The target is a GIY-YIG domain-containing protein from the archaeal group Candidatus Thorarchaeota. Its site is a patch made mostly of strands and loops, and the binder is a nanobody.

Target sequence: MKGAYVLIIRVKQPVSVQIKSLGNISFDPGEWIYIGSAMGDGSTSLENRLERHFRKDKTIYWHIDYLLDSVAELVEAIWTRSSRSIECDLVHLIDSHNDFIAGPNGFGSSDCKRGSSTHIYFYQGNNILRIVLIQSFQALGFQPSFTQDGQI

Starting nanobody: QVQLVESGGGLVQAGGSLRLSCAASGFTSRKRMDHWYRQAPGKEREWVAAIFYMNTSQHYADSVKGRFTISRDNAKNTVYLQMNSLKPEDTAVYYCNVREGTRGGGWETYWGQGTQVTVSS

Here is the predicted structure of the unmutated complex.
């Protein structure tokens, strides 16, 4: 199926990763989110992409793979089916939200033409993060679903 | 321009307490996270604790959990590290560190000069 998703990633202590195209990237302790989409077939389908993110022992390919190969914990994915691409709309909503801080420039960003430089964000708000993300999907007209193991 | 000045270090006996302060100036953004790091003689610098500007959560290294408390007074633009039940292993130079989100994405990092904490047995 086609759609978009947000990964919730918990970092317990500072994490540094070496990413060939970005150099040495540091992630502070707390809750991080990664915004992605799966608008293809096979390995780029929503089902396969989410299953892959939760899988250990995978070949590093995406920027997010470097973080997920570290001690950082992938806690949950929030996702929706969509026949249209909404990834950039989600990034725009998050980037404009006062409680999110943009991560490194160029992280995961490849298809958004509206000026966003990153698809990874730090959450510093007081509200429950899952609720904030549900509201973000609802603002775009979607009722999201959840997974804690990548099975949908 | 961000400037960070640590204070409150000193000599204390094991089991004692100290309160470190980091007075900060030049912040223009709520998009920041404040840290304490420490470096013992002959060792690499290690992370101790973190707190967000929004006071949403506090994070601690396992070696200090239950003994140290990080807090912030936004009116004074000051971050504190309350250190209780001090051990000789806590002897180090303690550094204030601030990471601030930038307009171009990513983070800028600022360090203080450090304050010495010595815990005698």
């Amino acid at each position: 199926m086609k759609g978009a998703y947000v990964l919730i990633i918990r970092v317990k202590q500072p994490v540094s990763v070496q990413i060939k195209s970005l150099g040495n990237i540091s992630f502070d302790p707390g809750e991080w989110i990664y915004i992605g989409s799966a608008m293809g077939d096979g390995s780029t389908s929503l089902e396969n992409r989410l299953e892959r993110h939760f899988r250990k022992d995978k070949t590093i390919y995406w920027h997010i793979d470097y973080l997920l190969d570290s001690v950082a914990e992938l806690v949950e994915a929030i996702w929706t089916r969509s026949s249209r691409s909404i990834e950039c709309d989600l990034v725009h909503l998050i980037d404009s939200h006062n409680d999110f801080i943009a991560g490194p420039n160029g992280f995961g960003s490849s298809d958004c033409k509206r000026g966003s430089s990153t698809h990874i964000y730090f959450y510093q708000g007081n509200n429950i993060l899952r609720i904030v993300l549900i509201q973000s999907f609802q603002a775009l007209g979607f009722q999201p679903s959840f997974t804690q193991d990548g099975q949908i | 321009q961000v400037q960070l000045v640590e204070s409150g270090g000193g000599l204390v006996q094991a089991g004692g307490s100290l309160r470190l302060s980091c007075a900060a100036s030049g912040f223009t953004s709520r998009k920041r996270m404040d840290h304490w790091y420490r470096q013992a003689p002959g060792k690499e610098r290690e992370w101790v604790a973190a707190i967000f500007y929004m006071n949403t959560s506090q994070h601690y290294a396992d070696s200090v959990k239950g003994r140290f408390t990080i807090s912030r007074d936004n009116a004074k633009n000051t971050v504190y590290l309350q250190m209780n039940s001090l051990k000789p292993e806590d002897t180090a130079v303690y550094y204030c560190n601030v990471r601030e989100g930038t307009r171009g994405g990513g983070w800028e990092t600022y360090w203080g000069q450090g304050t010495q904490v010595t815990v005698s047995s």

Residues are numbered sequentially along each chain, not by an antibody scheme. All structures and outcomes here are computed predictions, untested by experiment.

The site has an acidic residue, D28, close to S26 and P29, a hydrophobic patch at I101 and F122, and polar loop residues at N105 and Q124. Initially, the binder's H35 and R99 engage D28, its W47 and H59 rest against P29, and its K31, M33, F52 and W107 cover the hydrophobic patch. Each design is built on the best one so far, called the template.

## Design 1: R32Q

Relative to the starting nanobody, R32Q makes the predicted interaction stronger. In CDR1, R32 only grazes target I101 and Q124, and glutamine makes no lasting contact. The backbone hydrogen bond from binder R30 to target Q124 also disappears, so the contacts do not explain the gain. This design becomes the template.

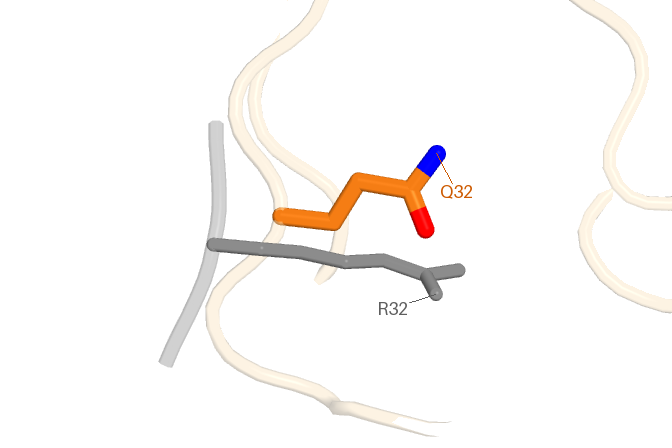
R32Q, with the old side chain gray and the new one orange; target residues, blue in close-ups, are too distant to appear here. Dashes in these pictures mark polar contacts in a single prediction; the text follows the consensus of the predictions, so the two can differ.

## Design 2: K31N/M54K/G101R

What K31N/M54K/G101R does to modelled binding is strengthen it greatly. N31 in CDR1 still lies against target I101, and K54 in CDR2 against target Q124. In CDR3, R101 now packs against target I101, which glycine hardly reached. Covering that hydrophobic residue with arginine's long aliphatic stem may help, though no change is isolated. All three are carried forward.

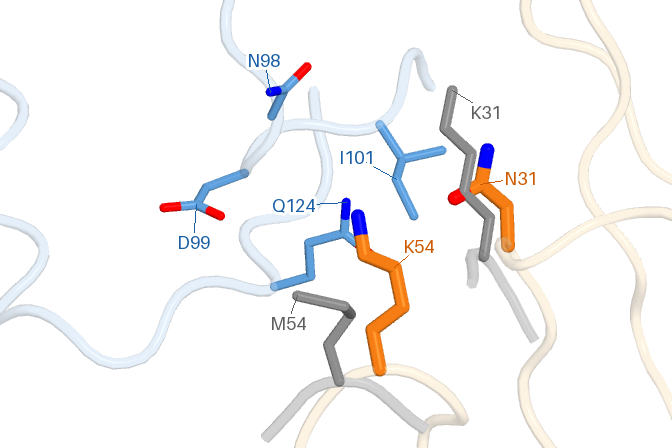
M54K and K31N with target N98, D99, I101 and Q124.

## Design 3: A50V/R99Q/G105E

A50V/R99Q/G105E is a large predicted loss for binding, and no reliable bound arrangement emerges. In the template, binder R99 forms a salt bridge with target D28 and a hydrogen bond to the S26 backbone. Binder A50 sits against target P29, while G105 skims the target's A102–N105 loop. Removing the charge pair is a plausible cause, as is enlarging either small residue.

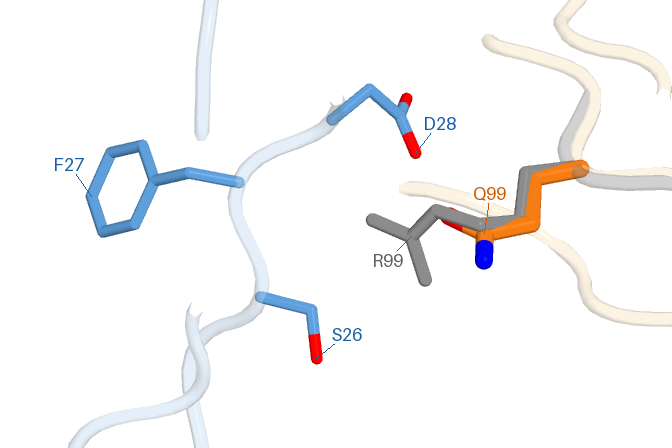
R99Q laid onto the template's pose, with target S26, F27 and D28.

## Design 4: M33V

If we introduce M33V, we see much looser predicted binding. This CDR1 methionine spans target D28 and F122, whereas the shorter valine reaches only D28. Binder F52 also comes away from target I101 and Q124, although binder N55 gains packing against Q124. With these neighbours, valine appears to leave the hydrophobic patch poorly covered.

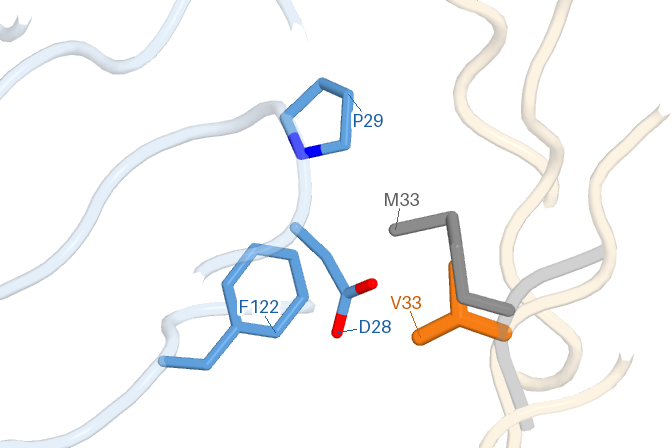
M33V with target D28, P29 and F122.

## Design 5: H35E/N55A/G104K

Compared with the template, H35E/N55A/G104K makes the computed interaction far weaker, and the binder's placement becomes uncertain. Each replaced residue made a hydrogen bond: H35 to target D28, N55 to the target Q124 backbone, and G104, through its own backbone, to target N105. Glutamate would probably repel D28, but the other changes may share the blame.

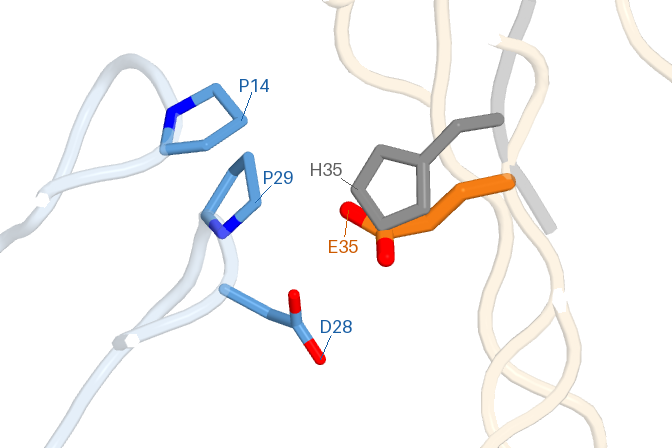
H35E with target P14, D28 and P29.

## Design 6: Q32S

What Q32S does to predicted binding is weaken it sharply. Neither residue touches the target consistently, and binder R101 even gains a hydrogen bond to the target A102 backbone. The contacts leave the loss unexplained, though an effect on the shape of CDR1 is possible.

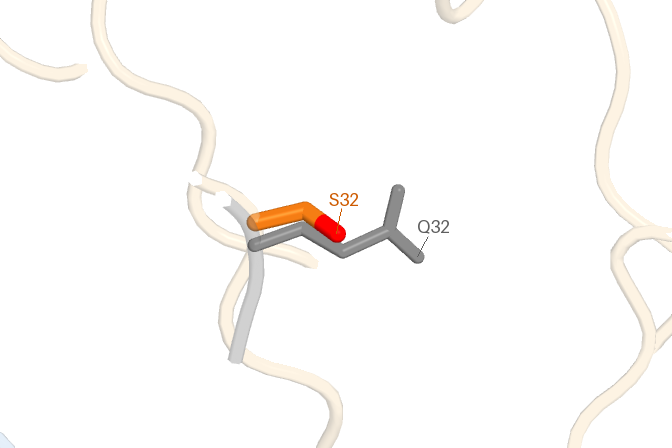
Q32S, with no target residue near enough to draw.

## Design 7: N31L

N31L is a large loss for modelled binding. Leucine rests against target I101 just as asparagine does, and binder R101 again picks up a hydrogen bond to the target A102 backbone. Pairing leucine with isoleucine looks chemically reasonable, and nothing in these contacts accounts for the decline.

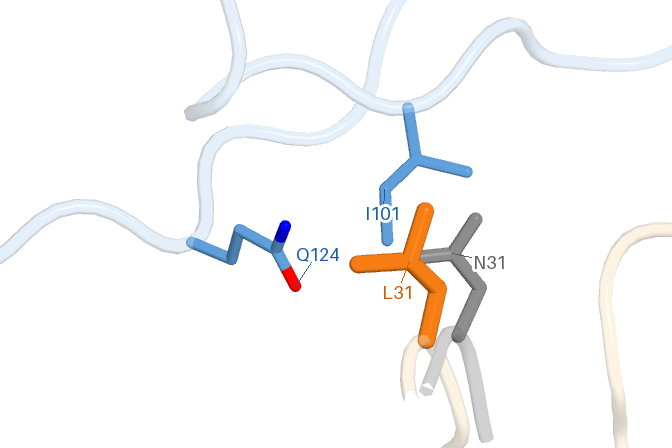
N31L with target I101 and Q124.

## Design 8: N55G/R99Q/G106D

With N55G/R99Q/G106D, we can expect much looser binding, and no dependable complex is found. Glycine removes the side chain at a position that hydrogen-bonds to the target Q124 backbone, and glutamine cannot form a salt bridge with target D28. Aspartate adds charge where binder G106 brushed target G103. R99Q is shared with design 3, which makes it a suspect without isolating it.

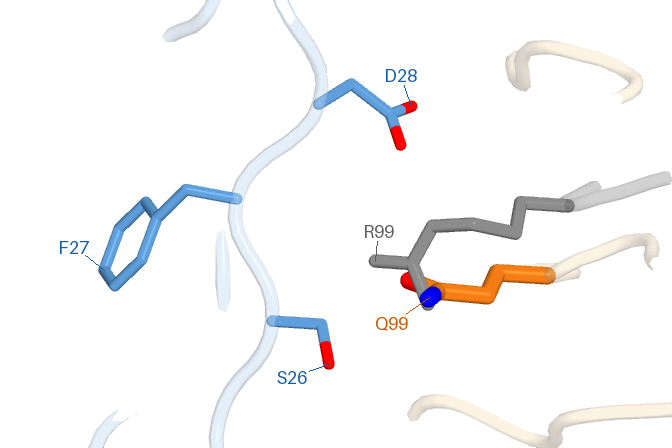
R99Q with target S26, F27 and D28.

## Design 9: N31D/F52Y/G105H

Against the template, N31D/F52Y/G105H makes the predicted interaction weaker. In CDR2, Y52 keeps its packing against target F122 and Q124 and adds a hydrogen bond to Q124, while H105 settles against target A102. However, Y52 loses target I101 and D31 now only grazes it. Uncovering I101 may cost more than the new contacts return.

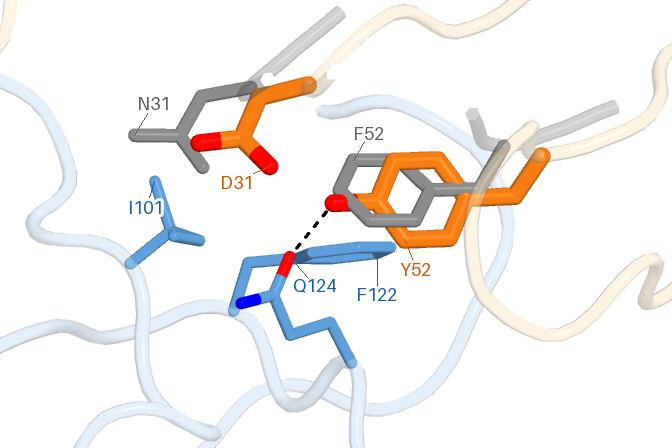
F52Y and N31D with target I101, F122 and Q124.

## Design 10: H35Y/F52L/G105L

The computed effect of H35Y/F52L/G105L is to weaken binding greatly, leaving no trustworthy bound structure. Tyrosine may be too large to reproduce the hydrogen bond from binder H35 to target D28. Leucine at 52 replaces a ring lying against target I101, F122 and Q124, and leucine at 105 may restrict CDR3. These effects cannot be separated.

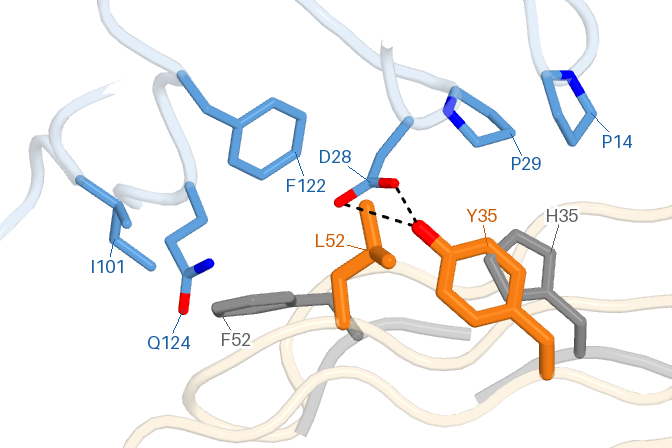
F52L and H35Y with target P14, D28, P29, I101, F122 and Q124.

## Design 11: A50P/N55F/R99V

A50P/N55F/R99V is a heavy predicted loss for binding, with the docking left unresolved. Valine cannot pair with the charge of target D28, and phenylalanine has no polar group to offer the target Q124 backbone. Proline may also distort the binder strand facing target P29. Any of these could contribute.

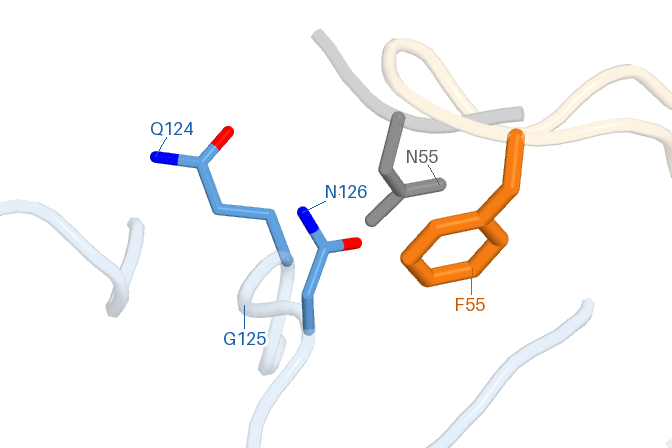
N55F laid onto the template's pose, with target Q124, G125 and N126.

## Design 12: F52L/R99Q/R101N

Introducing F52L/R99Q/R101N gives far looser modelled binding and no convincing placement. The changes shrink binder residues 52 and 101, which both cover target I101, and remove the salt bridge to target D28. The hydrophobic and charged parts of the interface probably suffer together.

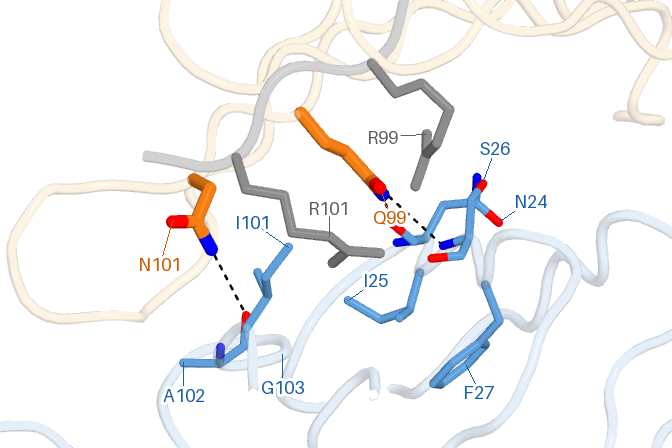
R101N and R99Q with target residues including S26, F27, I101 and A102.

## Design 13: N31W/M33H/R101V

Relative to the template, N31W/M33H/R101V makes the expected interaction weaker. W31 lies against target I101 and Q124, and V101 keeps contact with I101. H33 retains methionine's packing partners and adds a hydrogen bond to target D28. Meanwhile binder F52 shifts from target I101 and Q124 to D28 and P29, and binder R99 loses its packing against D28. That rearrangement may outweigh the local gains.

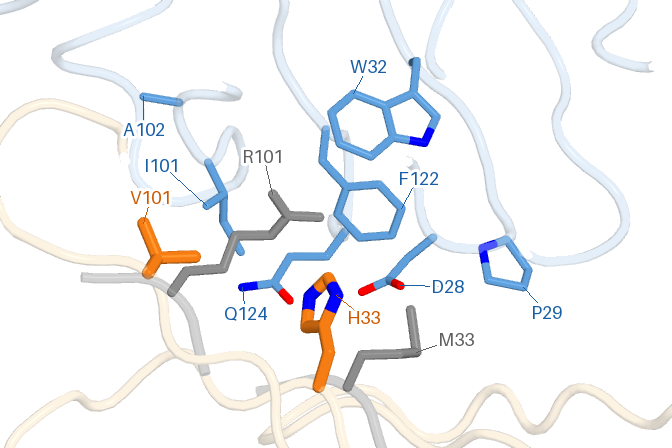
M33H and R101V with target residues including D28, P29, I101 and F122.

## Design 14: K54T

What K54T does to computed binding is weaken it severely. Lysine packs against target Q124, whereas threonine hydrogen-bonds to it instead. A long, flexible side chain seems to suit this CDR2 position better than a short, branched one, perhaps because a surface hydrogen bond must compete with water.

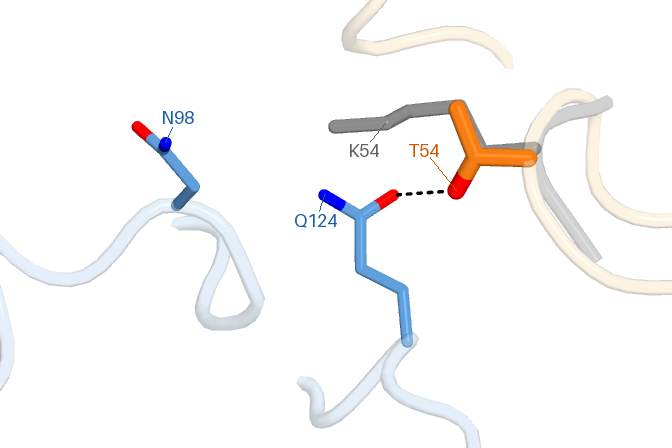
K54T with target N98 and Q124.

## Design 15: M33V/F52N/T56G

M33V/F52N/T56G is a predicted gain for binding. V33 touches both D28 and F122 of the target, N52 keeps only target Q124, and position 56 stays out of contact. Binder N55 gains packing against Q124, and binder R101 bonds to the target A102 backbone.

M33V alone loses F122 and fares badly in design 4, so its effect depends on its neighbours. A smaller residue at 52, or a more flexible CDR2, may let valine reach the patch. All three changes enter the template.

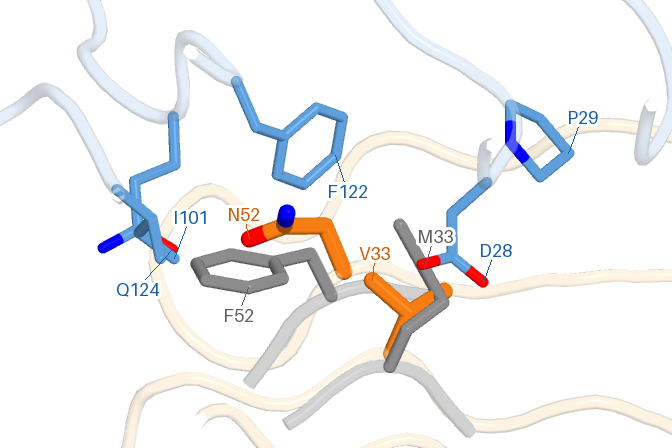
M33V and F52N with target D28, P29, I101, F122 and Q124.

## Design 16: H35V/R101I/G105S

If we introduce H35V/R101I/G105S, the prediction is much looser binding. V35 loses histidine's hydrogen bond to target D28 and its packing against P29. The binder's new isoleucine still meets target I101 but gives up arginine's packing and hydrogen bond at target A102. S105 only brushes target N105. The lost polar contacts are the likeliest explanation.

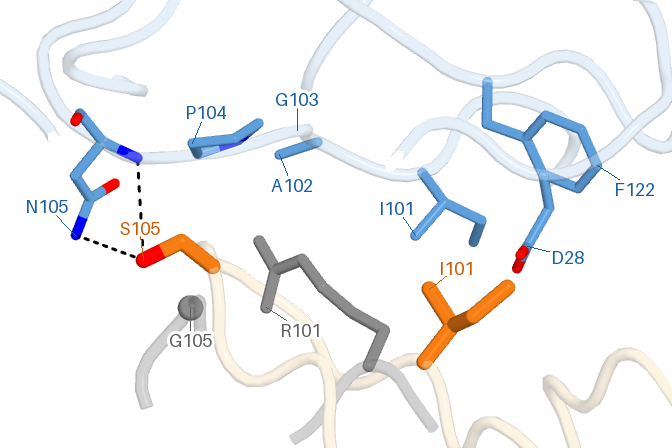
R101I and G105S with target D28, F122 and the I101–N105 stretch.

## Design 17: R30S/T102I/W107P

Compared with the template, R30S/T102I/W107P makes the modelled interaction stronger. Position 30 remains off the interface, and I102 lightly touches target I101 and A102. W107 had packed against I101 and bonded to the A102 backbone, whereas P107 lies against target S26.

Binder R101 also changes partners, trading its bond to target A102 for a salt bridge with D28, a hydrogen bond to the S26 backbone and packing against W32. Removing the bulky tryptophan may open this route, though no design tests that alone. All three changes are kept.

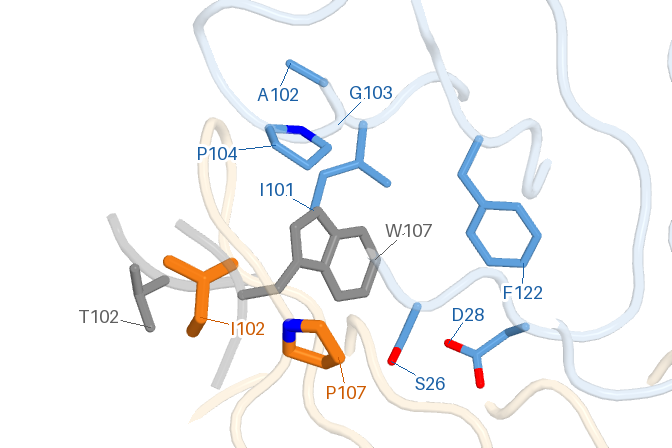
W107P and T102I with target residues including S26, D28, I101 and A102.

## Design 18: A50L/N55R/I102M

What A50L/N55R/I102M does to predicted binding is weaken it greatly, and the binder no longer finds a well-defined position. Leucine may crowd target P29, where alanine fits. Arginine may be too long to reproduce N55's hydrogen bonds to the target backbone at Q124 and G125. Binder I102 had little contact to lose, but its replacement cannot be cleared. The template stays as it is.

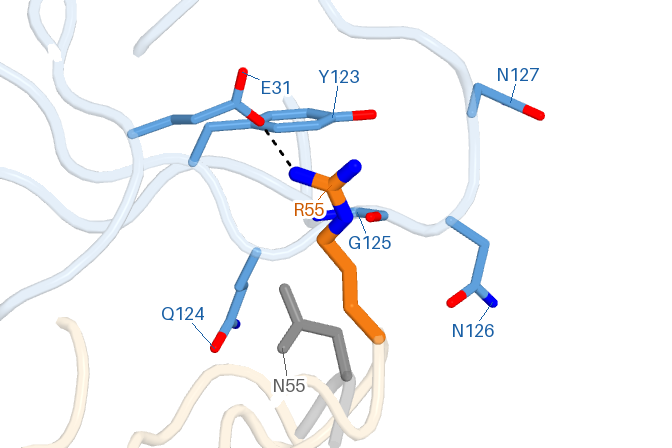
N55R with target residues including Y123, Q124, G125 and N126.

## What the target wants

The best design is design 17, predicted to bind far better than the start. It carries R30S/K31N/R32Q/M33V/F52N/M54K/T56G/G101R/T102I/W107P.

Final sequence: QVQLVESGGGLVQAGGSLRLSCAASGFTSSNQVDHWYRQAPGKEREWVAAINYKNGSQHYADSVKGRFTISRDNAKNTVYLQMNSLKPEDTAVYYCNVRERIRGGGPETYWGQGTQVTVSS

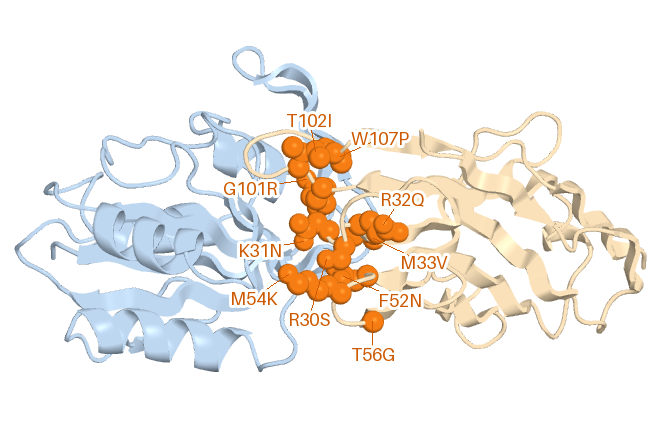
The final complex, with the target pale blue, the binder pale orange and side chains that differ from the start as orange spheres.

The predictions favor positive charge and hydrogen-bond donors around target D28, supplied by binder R99, R101 and H35. Every design replacing H35 or either arginine fares worse, although always with other changes present. Binder R103 adds a salt bridge to target D95.

Target P29 is covered by binder W47, H59 and a small A50. At the hydrophobic patch, binder V33 and R101 meet F122, while N31 and R103 meet I101. Valine at 33 is favored only in the company of N52 and G56, so these are best kept together. The same caution applies to S30, I102 and the compact P107 beside target S26.

Around target Q124, the favored side chains are polar. Binder N31 and N52 hydrogen-bond to it, N55 bonds to the backbone there and at G125, and the long K54 packs against it while reaching the target N98 backbone. Binder G104 pairs backbone to backbone with target A102, G103 and N105, which argues for keeping glycine.

The predictions argue most directly against leucine at binder position 31, serine in place of Q32 and threonine at 54, each unfavorable alone. With less certainty, they also discourage bulk at 50, replacing N55 or G105, and giving up the side chains that bond to target D28.